The target is a FAD synthetase family protein from Neobacillus drentensis, or possibly one domain of it. The site lies where its N-terminal strand runs beside a helix, forming a hydrophobic patch with positively charged residues at the rim.

Target sequence: MKIHTFDTLQLSASIVAIGGFDGVHKGHQKLINSASRHAENLQIPFVVYTFDPPPRVFFQEVRLLTPLPEKLNRLRCLGVQHVVIAPFDTLYASRKAGDFHDELQKLNPLGIWVGNDFKYGVKRKGNVDLLKEEFAVHILEPVRCASGEIISSSRIRKLFEDKVQSEAKQLLGWD

The starting design is a 78-residue minibinder: MLKKLDEKEFEKALKELEEKLRKVLKELYEKGKAYIYPYDKDGFAVILQDAIFEFRKNGEVEVLDLDDPKSKFKFVIQ

Folding the sequences together gives this model.
Amino acid sequence: MKIHTFDTLQLSASIVAIGGFDGVHKGHQKLINSASRHAENLQIPFVVYTFDPPPRVFFQEVRLLTPLPEKLNRLRCLGVQHVVIAPFDTLYASRKAGDFHDELQKLNPLGIWVGNDFKYGVKRKGNVDLLKEEFAVHILEPVRCASGEIISSSRIRKLFEDKVQSEAKQLLGWD
Amino acid sequence: MLKKLDEKEFEKALKELEEKLRKVLKELYEKGKAYIYPYDKDGFAVILQDAIFEFRKNGEVEVLDLDDPKSKFKFVIQ
């Protein structure tokens, strides 16, 4: 696995999965594995584009589930080839949606995989519809646990706060 | 085959190594090829393109070789 700072990686073709991936929980794993399979079928590089801290942690000051080195270790265990890390600070968050698109074009993505609520750019004006204007976008439906509830980092944070560690770990899928 | 240095030669080599490593790490950082992750009061990690070094306050150092998904090396510096 190779780690890159944002706006430094250039590829002739790729499949890209974008997200905060805090915890690399089972929902994230399904997104990443689906995008990885897409890249494998096309025989091109697979890239995970992620943030430190995750945007939700930055904006909402919520508990971080996984420090960046452990997030990277989990991505390594999933067989991710390339990881791009964007330091998510006030400067990065103030970028225009077009700046993000120009950066992504350097990866020459044949497909971009995101969750249905993905937002980017200044004032979060970038969204999936805007991303579709320049890229082939694949949206993964929310992943549900056995009880039918959505697996999310927010739910996992709540479970840890409530000391329900066994259920939180089951939703994460890491020992 | 390696010659063992005396204490003075060893300390001189360490000082030169420290100076050279600082220059290399600074250059890598400025080129966006090194990322420093703080663990608040518990040390820090150095994230390179091909490896992650974790330096803990208790002197433990872990190395993840990112080219080998199963490789992990652990050292203790005292």
């Amino acid at each position: 696995m190779k780690i890159h700072t944002f706006d430094t990686l250039q590829l002739s073709a790729s499949i890209v999965a974008i997200g905060g991936f805090d915890g690399v929980h089972k929902g994230h794993q399904k997104l990443i594995n689906s995008a990885s399979r897409h890249a494998e079928n096309l025989q091109i590089p697979f890239v995970v584009y992620t943030f430190d801290p995750p945007p939700r942690v930055f904006f909402q000051e919520v508990r971080l589930l996984t420090p960046l080195p452990e997030k990277l270790n989990r991505l390594r265990c999933l067989g991710v080839q390339h990881v791009v890390i964007a330091p998510f600070d006030t400067l990065y968050a103030s970028r225009k949606a077009g700046d993000f698109h120009d950066e992504l074009q350097k990866l020459n993505p044949l497909g971009i995989w995101v969750g249905n609520d993905f937002k980017y750019g200044v004032k979060r004006k970038g969204n999936v519809d805007l991303l579709k204007e320049e890229f082939a976008v694949h949206i993964l439906e929310p992943v549900r646990c056995a009880s039918g509830e959505i697996i999310s980092s927010s739910r996992i944070r709540k479970l840890f706060e409530d000391k329900v560690q066994s259920e939180a770990k089951q939703l994460l899928g890491w020992d | 085959m390696l010659k063992k240095l005396d204490e003075k030669e060893f300390e001189k080599a360490l000082k030169e190594l420290e100076e050279k490593l600082r220059k290399v790490l600074k250059e890598l950082y400025e080129k966006g090829k090194a990322y420093i992750y703080p663990y608040d009061k518990d040390g820090f990690a150095v994230i390179l393109q091909d490896a992650i070094f974790e330096f803990r306050k208790n002197g433990e150092v872990e190395v993840l070789d990112l080219d080998d998904p199963k490789s992990k090396f652990k050292f203790v510096i005292q």

The binder lays a small sheet over the target's Ile3, Leu68, Pro69 and Leu72, while its loops reach the target's Met1, Lys2 and Arg76. Each design below makes one or two swaps in the running best and is compared with it. All structures and outcomes here are computed predictions about the interface, not measurements.

The first design swaps binder Val46 to Ile and Phe53 to Tyr, two strand residues with no lasting contact with the target. The pair is predicted to be neutral, so the starting design remains the running best. Neither new side chain engages the target, which probably explains why these mild changes matter so little.

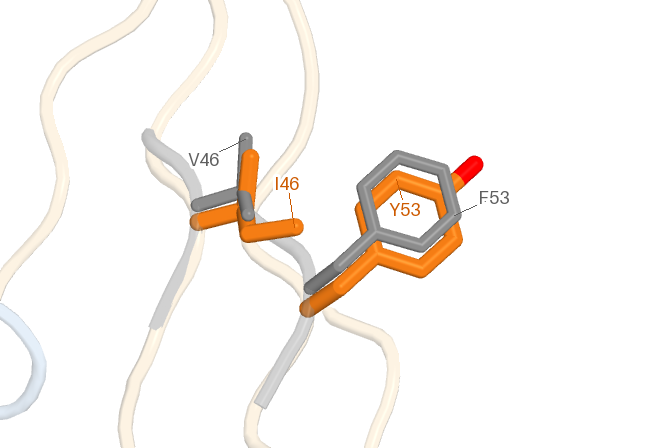
Val46 to Ile and Phe53 to Tyr, with old side chains gray and new ones orange; target residues, blue in close-ups, are too distant to appear here. Dashes in these pictures mark polar contacts in a single prediction; a bond that most other predictions lack is treated as absent in the text.

Next comes Glu54 to Tyr, in the binder's third strand, where the glutamate only grazes target Pro69. Predicted affinity falls, and the swap is dropped. The variant cannot be placed reliably on the target, so there are no new contacts to explain the loss.

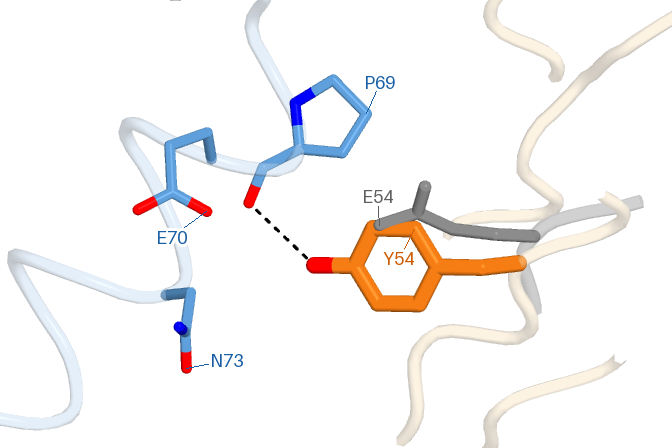
Glu54 to Tyr, with target Pro69, Glu70 and Asn73.

Binder Ala45, in the second strand, sits against target Pro69. Swapping Ala45 to Pro is predicted to destabilize the complex severely, and no trustworthy binding arrangement emerges. Proline lacks a backbone NH and fits poorly within most strands, so it probably distorts the sheet that faces the target.

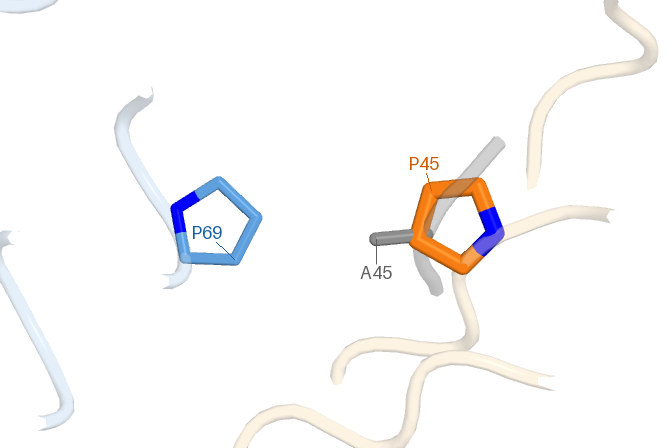
Ala45 to Pro, overlaid on the earlier design's pose, with target Pro69.

Another design combines Leu21 to Ser, in the binder's second helix, with Phe53 to Tyr. Neither original residue holds a steady contact with the target. The pair is computed to be favorable and becomes the running best. The new residues also stay off the target, so contacts do not explain the gain. Tyr53 was part of the earlier neutral pair, which hints at a role for Ser21, but neither swap is tested alone.

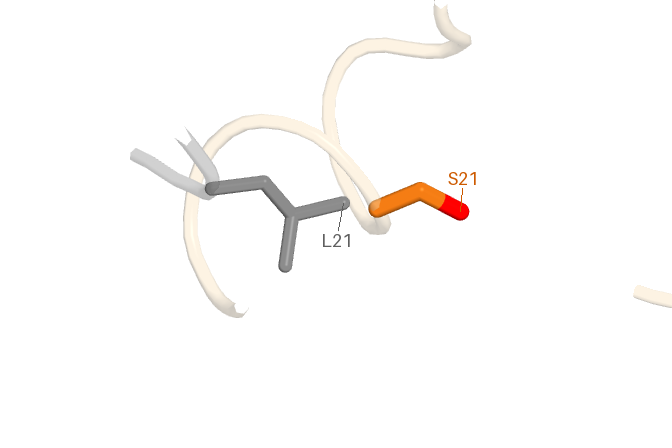
Leu21 to Ser, with the old binder overlaid on the new pose and no target residue near enough to draw.

In the binder's first strand, Tyr37 spreads across target Asp52, Pro67, Leu68 and Pro69. With the swap Tyr37 to Val, the modelled interface deteriorates. Valine merely brushes Asp52 and Leu68 and reaches neither proline. It suits a strand well, but it seems too short to replace the broad face of an aromatic ring.

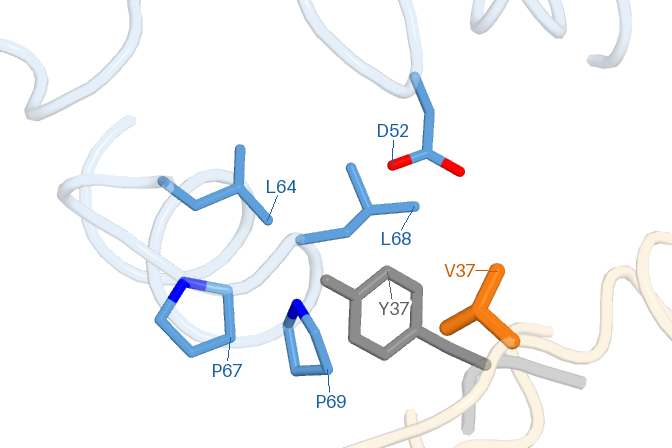
Tyr37 to Val, with target Asp52, Leu64, Pro67, Leu68 and Pro69.

Glu54 to Tyr now returns in the binder carrying Ser21 and Tyr53, where the glutamate still just skims target Pro69. The swap is predicted to be deleterious. The tyrosine finds no stable partner, and binder Tyr37 loses its contact with target Asp52. A bulky ring here may shift the neighboring packing while adding none of its own.

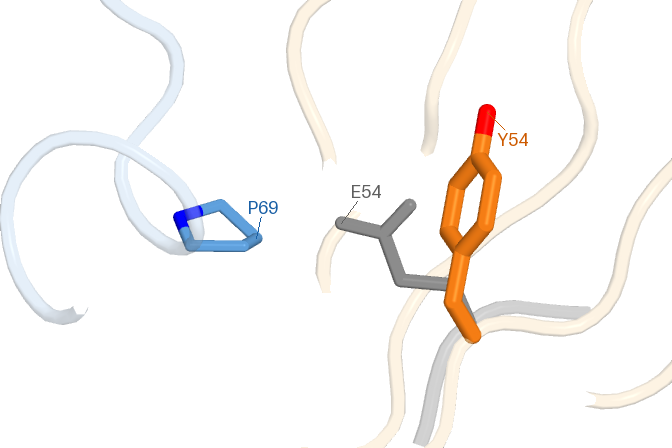
Glu54 to Tyr, with target Pro69.

The next design swaps binder Tyr39 to Phe and Leu64 to Phe. Tyr39, in a loop, rests on target Pro67 and Pro69, while Leu64, in the fourth strand, lies against target Asn73 and Arg76. Together the swaps are computed to be unfavorable. Phe39 stays on both prolines, but Phe64 touches only Asn73. Losing the arginine contact is a plausible cause, though the missing tyrosine hydroxyl could also matter.

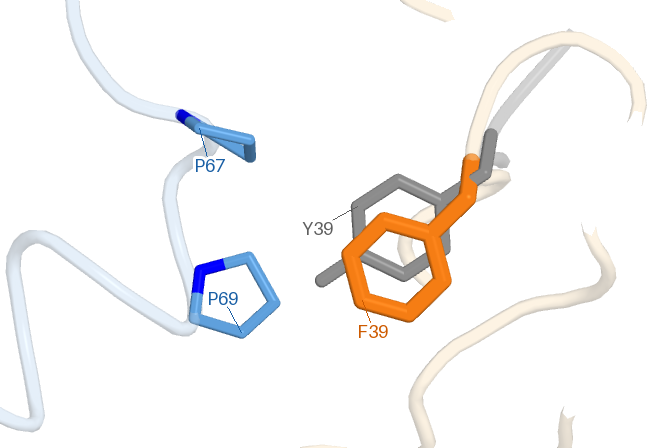
Tyr39 to Phe, with target Pro67 and Pro69.

Ile47 to Met and Gln49 to Glu arrive together. Binder Ile47, in the second strand, nestles among target Ile3, Leu68 and Leu72. Gln49, in the following loop, leans on target Lys2 and shares a backbone hydrogen bond with target Ile3. Predicted affinity rises, and both swaps enter the running best.

Glu49 keeps the glutamine's contacts, while Met47 trades Ile3 for target Pro69. The binder's N-terminus also settles in, with its Met1 on target Pro53 and Asp89 and its Leu2 backbone hydrogen bonded to target Asp52. Meanwhile binder Tyr35 lets go of target Asp52 and Leu68, and binder Pro69 loses its backbone hydrogen bond to target Arg76. A negative charge near Lys2 may help, but this design alone cannot separate the swaps.

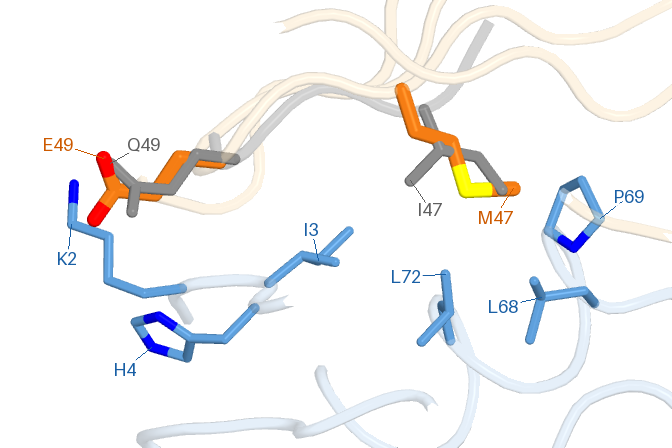
Ile47 to Met and Gln49 to Glu, with target Lys2, Ile3, His4, Leu68, Pro69 and Leu72.

Binder Met47, now touching target Leu68, Pro69 and Leu72, is then swapped back. Met47 to Ile is predicted to be strongly beneficial and gives a new running best. Isoleucine regains target Ile3, and binder Pro69 and Ser71 form hydrogen bonds with target Arg76, although binder Tyr37 and Ile52 give up some contacts. The compact, branched side chain probably fits this patch better than flexible methionine does.

This design differs from the Ser21 and Tyr53 design only by Gln49 to Glu, so the predicted gain over that design belongs to the glutamate. Attraction to target Lys2 is a reasonable explanation, though no salt bridge between them appears.

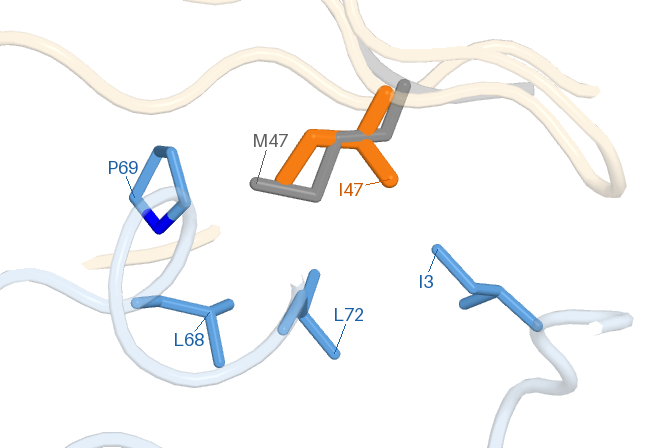
Met47 to Ile, with target Ile3, Leu68, Pro69 and Leu72.

Leu64 to Arg changes the binder leucine that lies against target Asn73 and Arg76. The modelled interface deteriorates sharply. Arg64 makes only glancing contact with Asn73, and binder Met1 leaves the target, even as binder Tyr35 recovers target Asp52 and Leu68. The new positive charge is probably repelled by Arg76, whose side chain offered the leucine a surface to rest on.

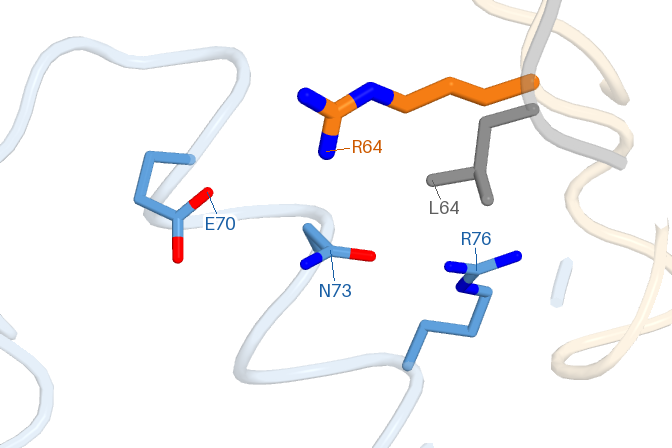
Leu64 to Arg, with target Glu70, Asn73 and Arg76.

Binder Ile52, in the third strand, meets target Pro69 and Leu72. Swapping Ile52 to Leu is computed to be highly unfavorable. Leucine keeps only Leu72, binder Tyr39 slips off target Pro69, and binder Ser71 loses its hydrogen bond to target Arg76. The two side chains are the same size, so the position of the branch appears to be what counts.

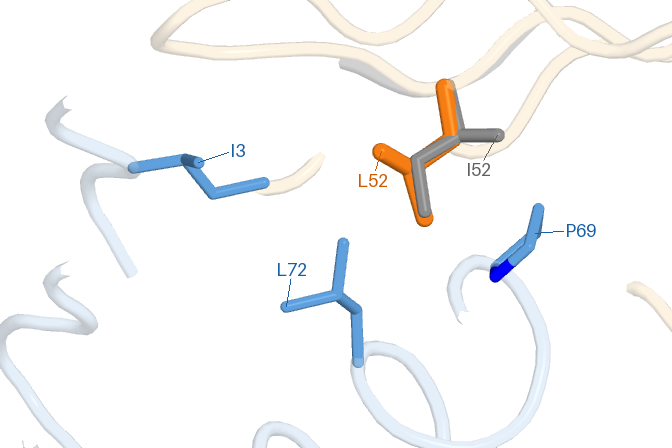
Ile52 to Leu, with target Ile3, Pro69 and Leu72.

Another design pairs Tyr39 to Phe with Leu66 to Val. Binder Tyr39 covers target Pro67 and Pro69. Binder Leu66, also in a loop, touches target Met1, Ile3 and Arg76 and bonds to the backbone of that methionine. Predicted affinity falls steeply. Both new residues keep the same partners, and binder Tyr37 and Ile52 even regain contacts, so the contact pattern offers no explanation. Valine may fill the space less snugly, but neither swap can be blamed alone.

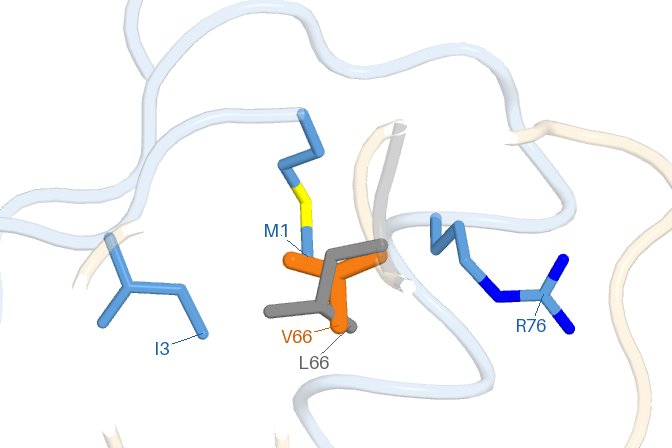
Leu66 to Val, with target Met1, Ile3 and Arg76.

The binder's own Pro69 sits in a loop and hydrogen bonds through its backbone to target Arg76. Pro69 to Ala is predicted to destabilize the complex greatly, leaving no dependable pose to inspect. Alanine has the same backbone carbonyl, so proline's contribution may be its stiffness, which could hold the loop in shape around the arginine.

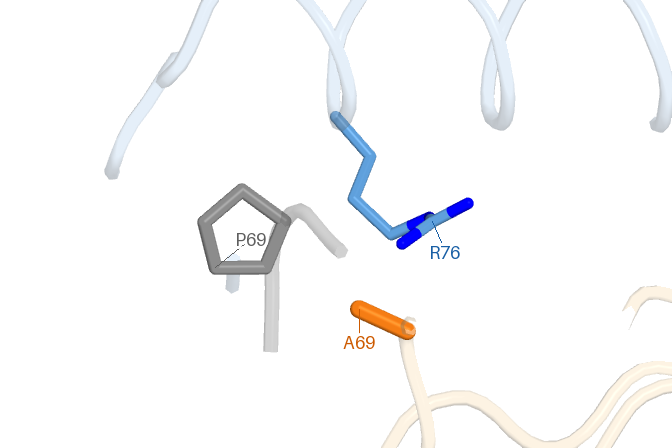
Binder Pro69 to Ala, overlaid on the earlier design's pose, with target Arg76.

Glu49 to Leu and Leu66 to Ile alter two binder loops at once. Glu49 contacts target Lys2 and Ile3, and Leu66 contacts target Met1, Ile3 and Arg76. The combination is predicted to be strongly deleterious. The binder's placement becomes uncertain, so any reason is tentative: losing the charge beside Lys2, adding a branch next to the backbone at position 66, or both.

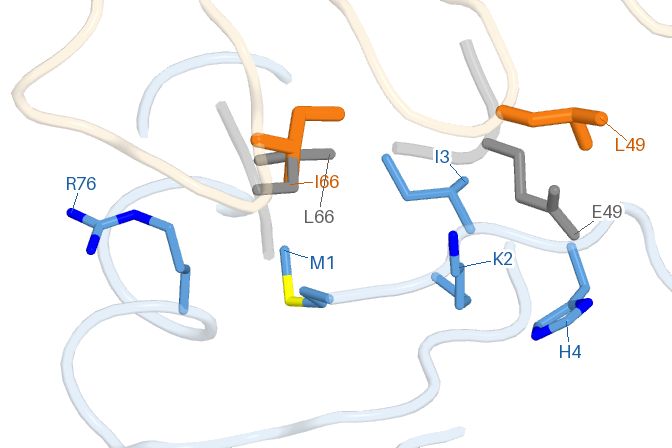
Leu66 to Ile and Glu49 to Leu, with target Met1, Lys2, Ile3, His4 and Arg76.

Tyr35 to Arg is tried with Leu64 to Phe. Binder Tyr35, in the first strand, rests on target Thr5, and Leu64 on target Asn73 and Arg76. This design is computed to be very unfavorable. Arg35 finds no steady partner, Phe64 again misses Arg76, and binder Ser71 loses its bond to that arginine, although binder Tyr37 gains a hydrogen bond to the backbone of target Leu68. A looser hold on Arg76 would fit every swap tried at position 64, but Arg35 may share the blame.

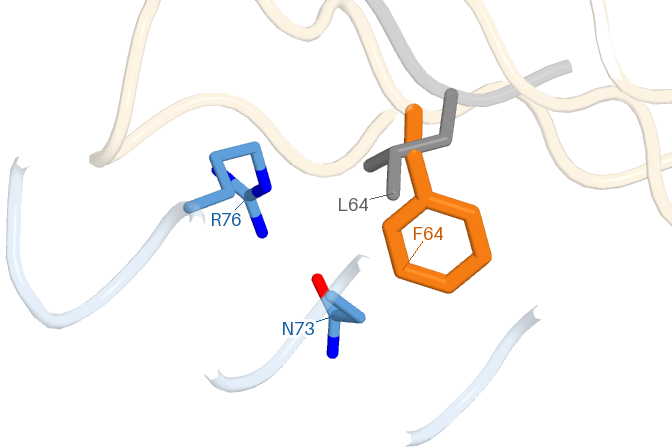
Leu64 to Phe, with target Asn73 and Arg76.

The best design overall is the one that restored Ile47. It carries Leu21 to Ser, Gln49 to Glu and Phe53 to Tyr, its interface is modelled with confidence, and its predicted affinity is far above that of the start.

Final sequence: MLKKLDEKEFEKALKELEEKSRKVLKELYEKGKAYIYPYDKDGFAVILEDAIYEFRKNGEVEVLDLDDPKSKFKFVIQ

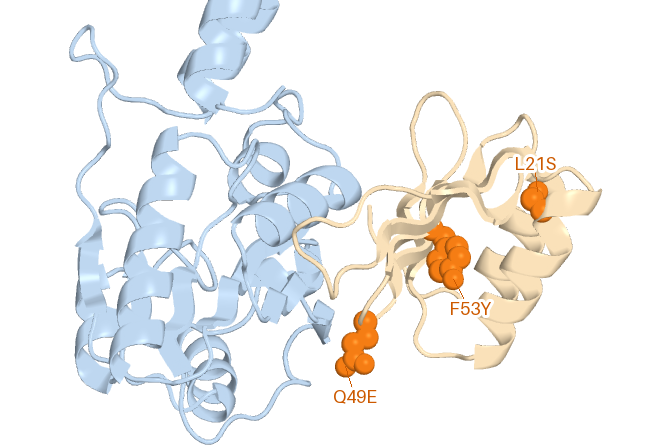
The final complex, with the target pale blue, the binder pale orange and the side chains that differ from the start as orange spheres.

For this target, the predictions favor a closely fitted hydrophobic sheet over the target's Ile3, Pro67, Leu68, Pro69 and Leu72. On the binder, that means isoleucine at 47 and 52, alanine kept at 45, and a broad tyrosine ring at 37. The tyrosines at 35 and 39 and the leucine at 66 also look worth keeping, though they were only changed in paired swaps.

At the charged rim, the predictions favor acidic side chains near target Lys2, supplied by binder Glu49 and the salt-bridging Asp67. Around target Arg76 they favor leucine at binder position 64 and a hydrogen-bonding loop of Asp68, Pro69 and Ser71, with its proline intact. The binder changes they argue against are proline in the strand at 45, tyrosine at 54, arginine and probably phenylalanine at 64, and even modest changes of shape at 47 and 52.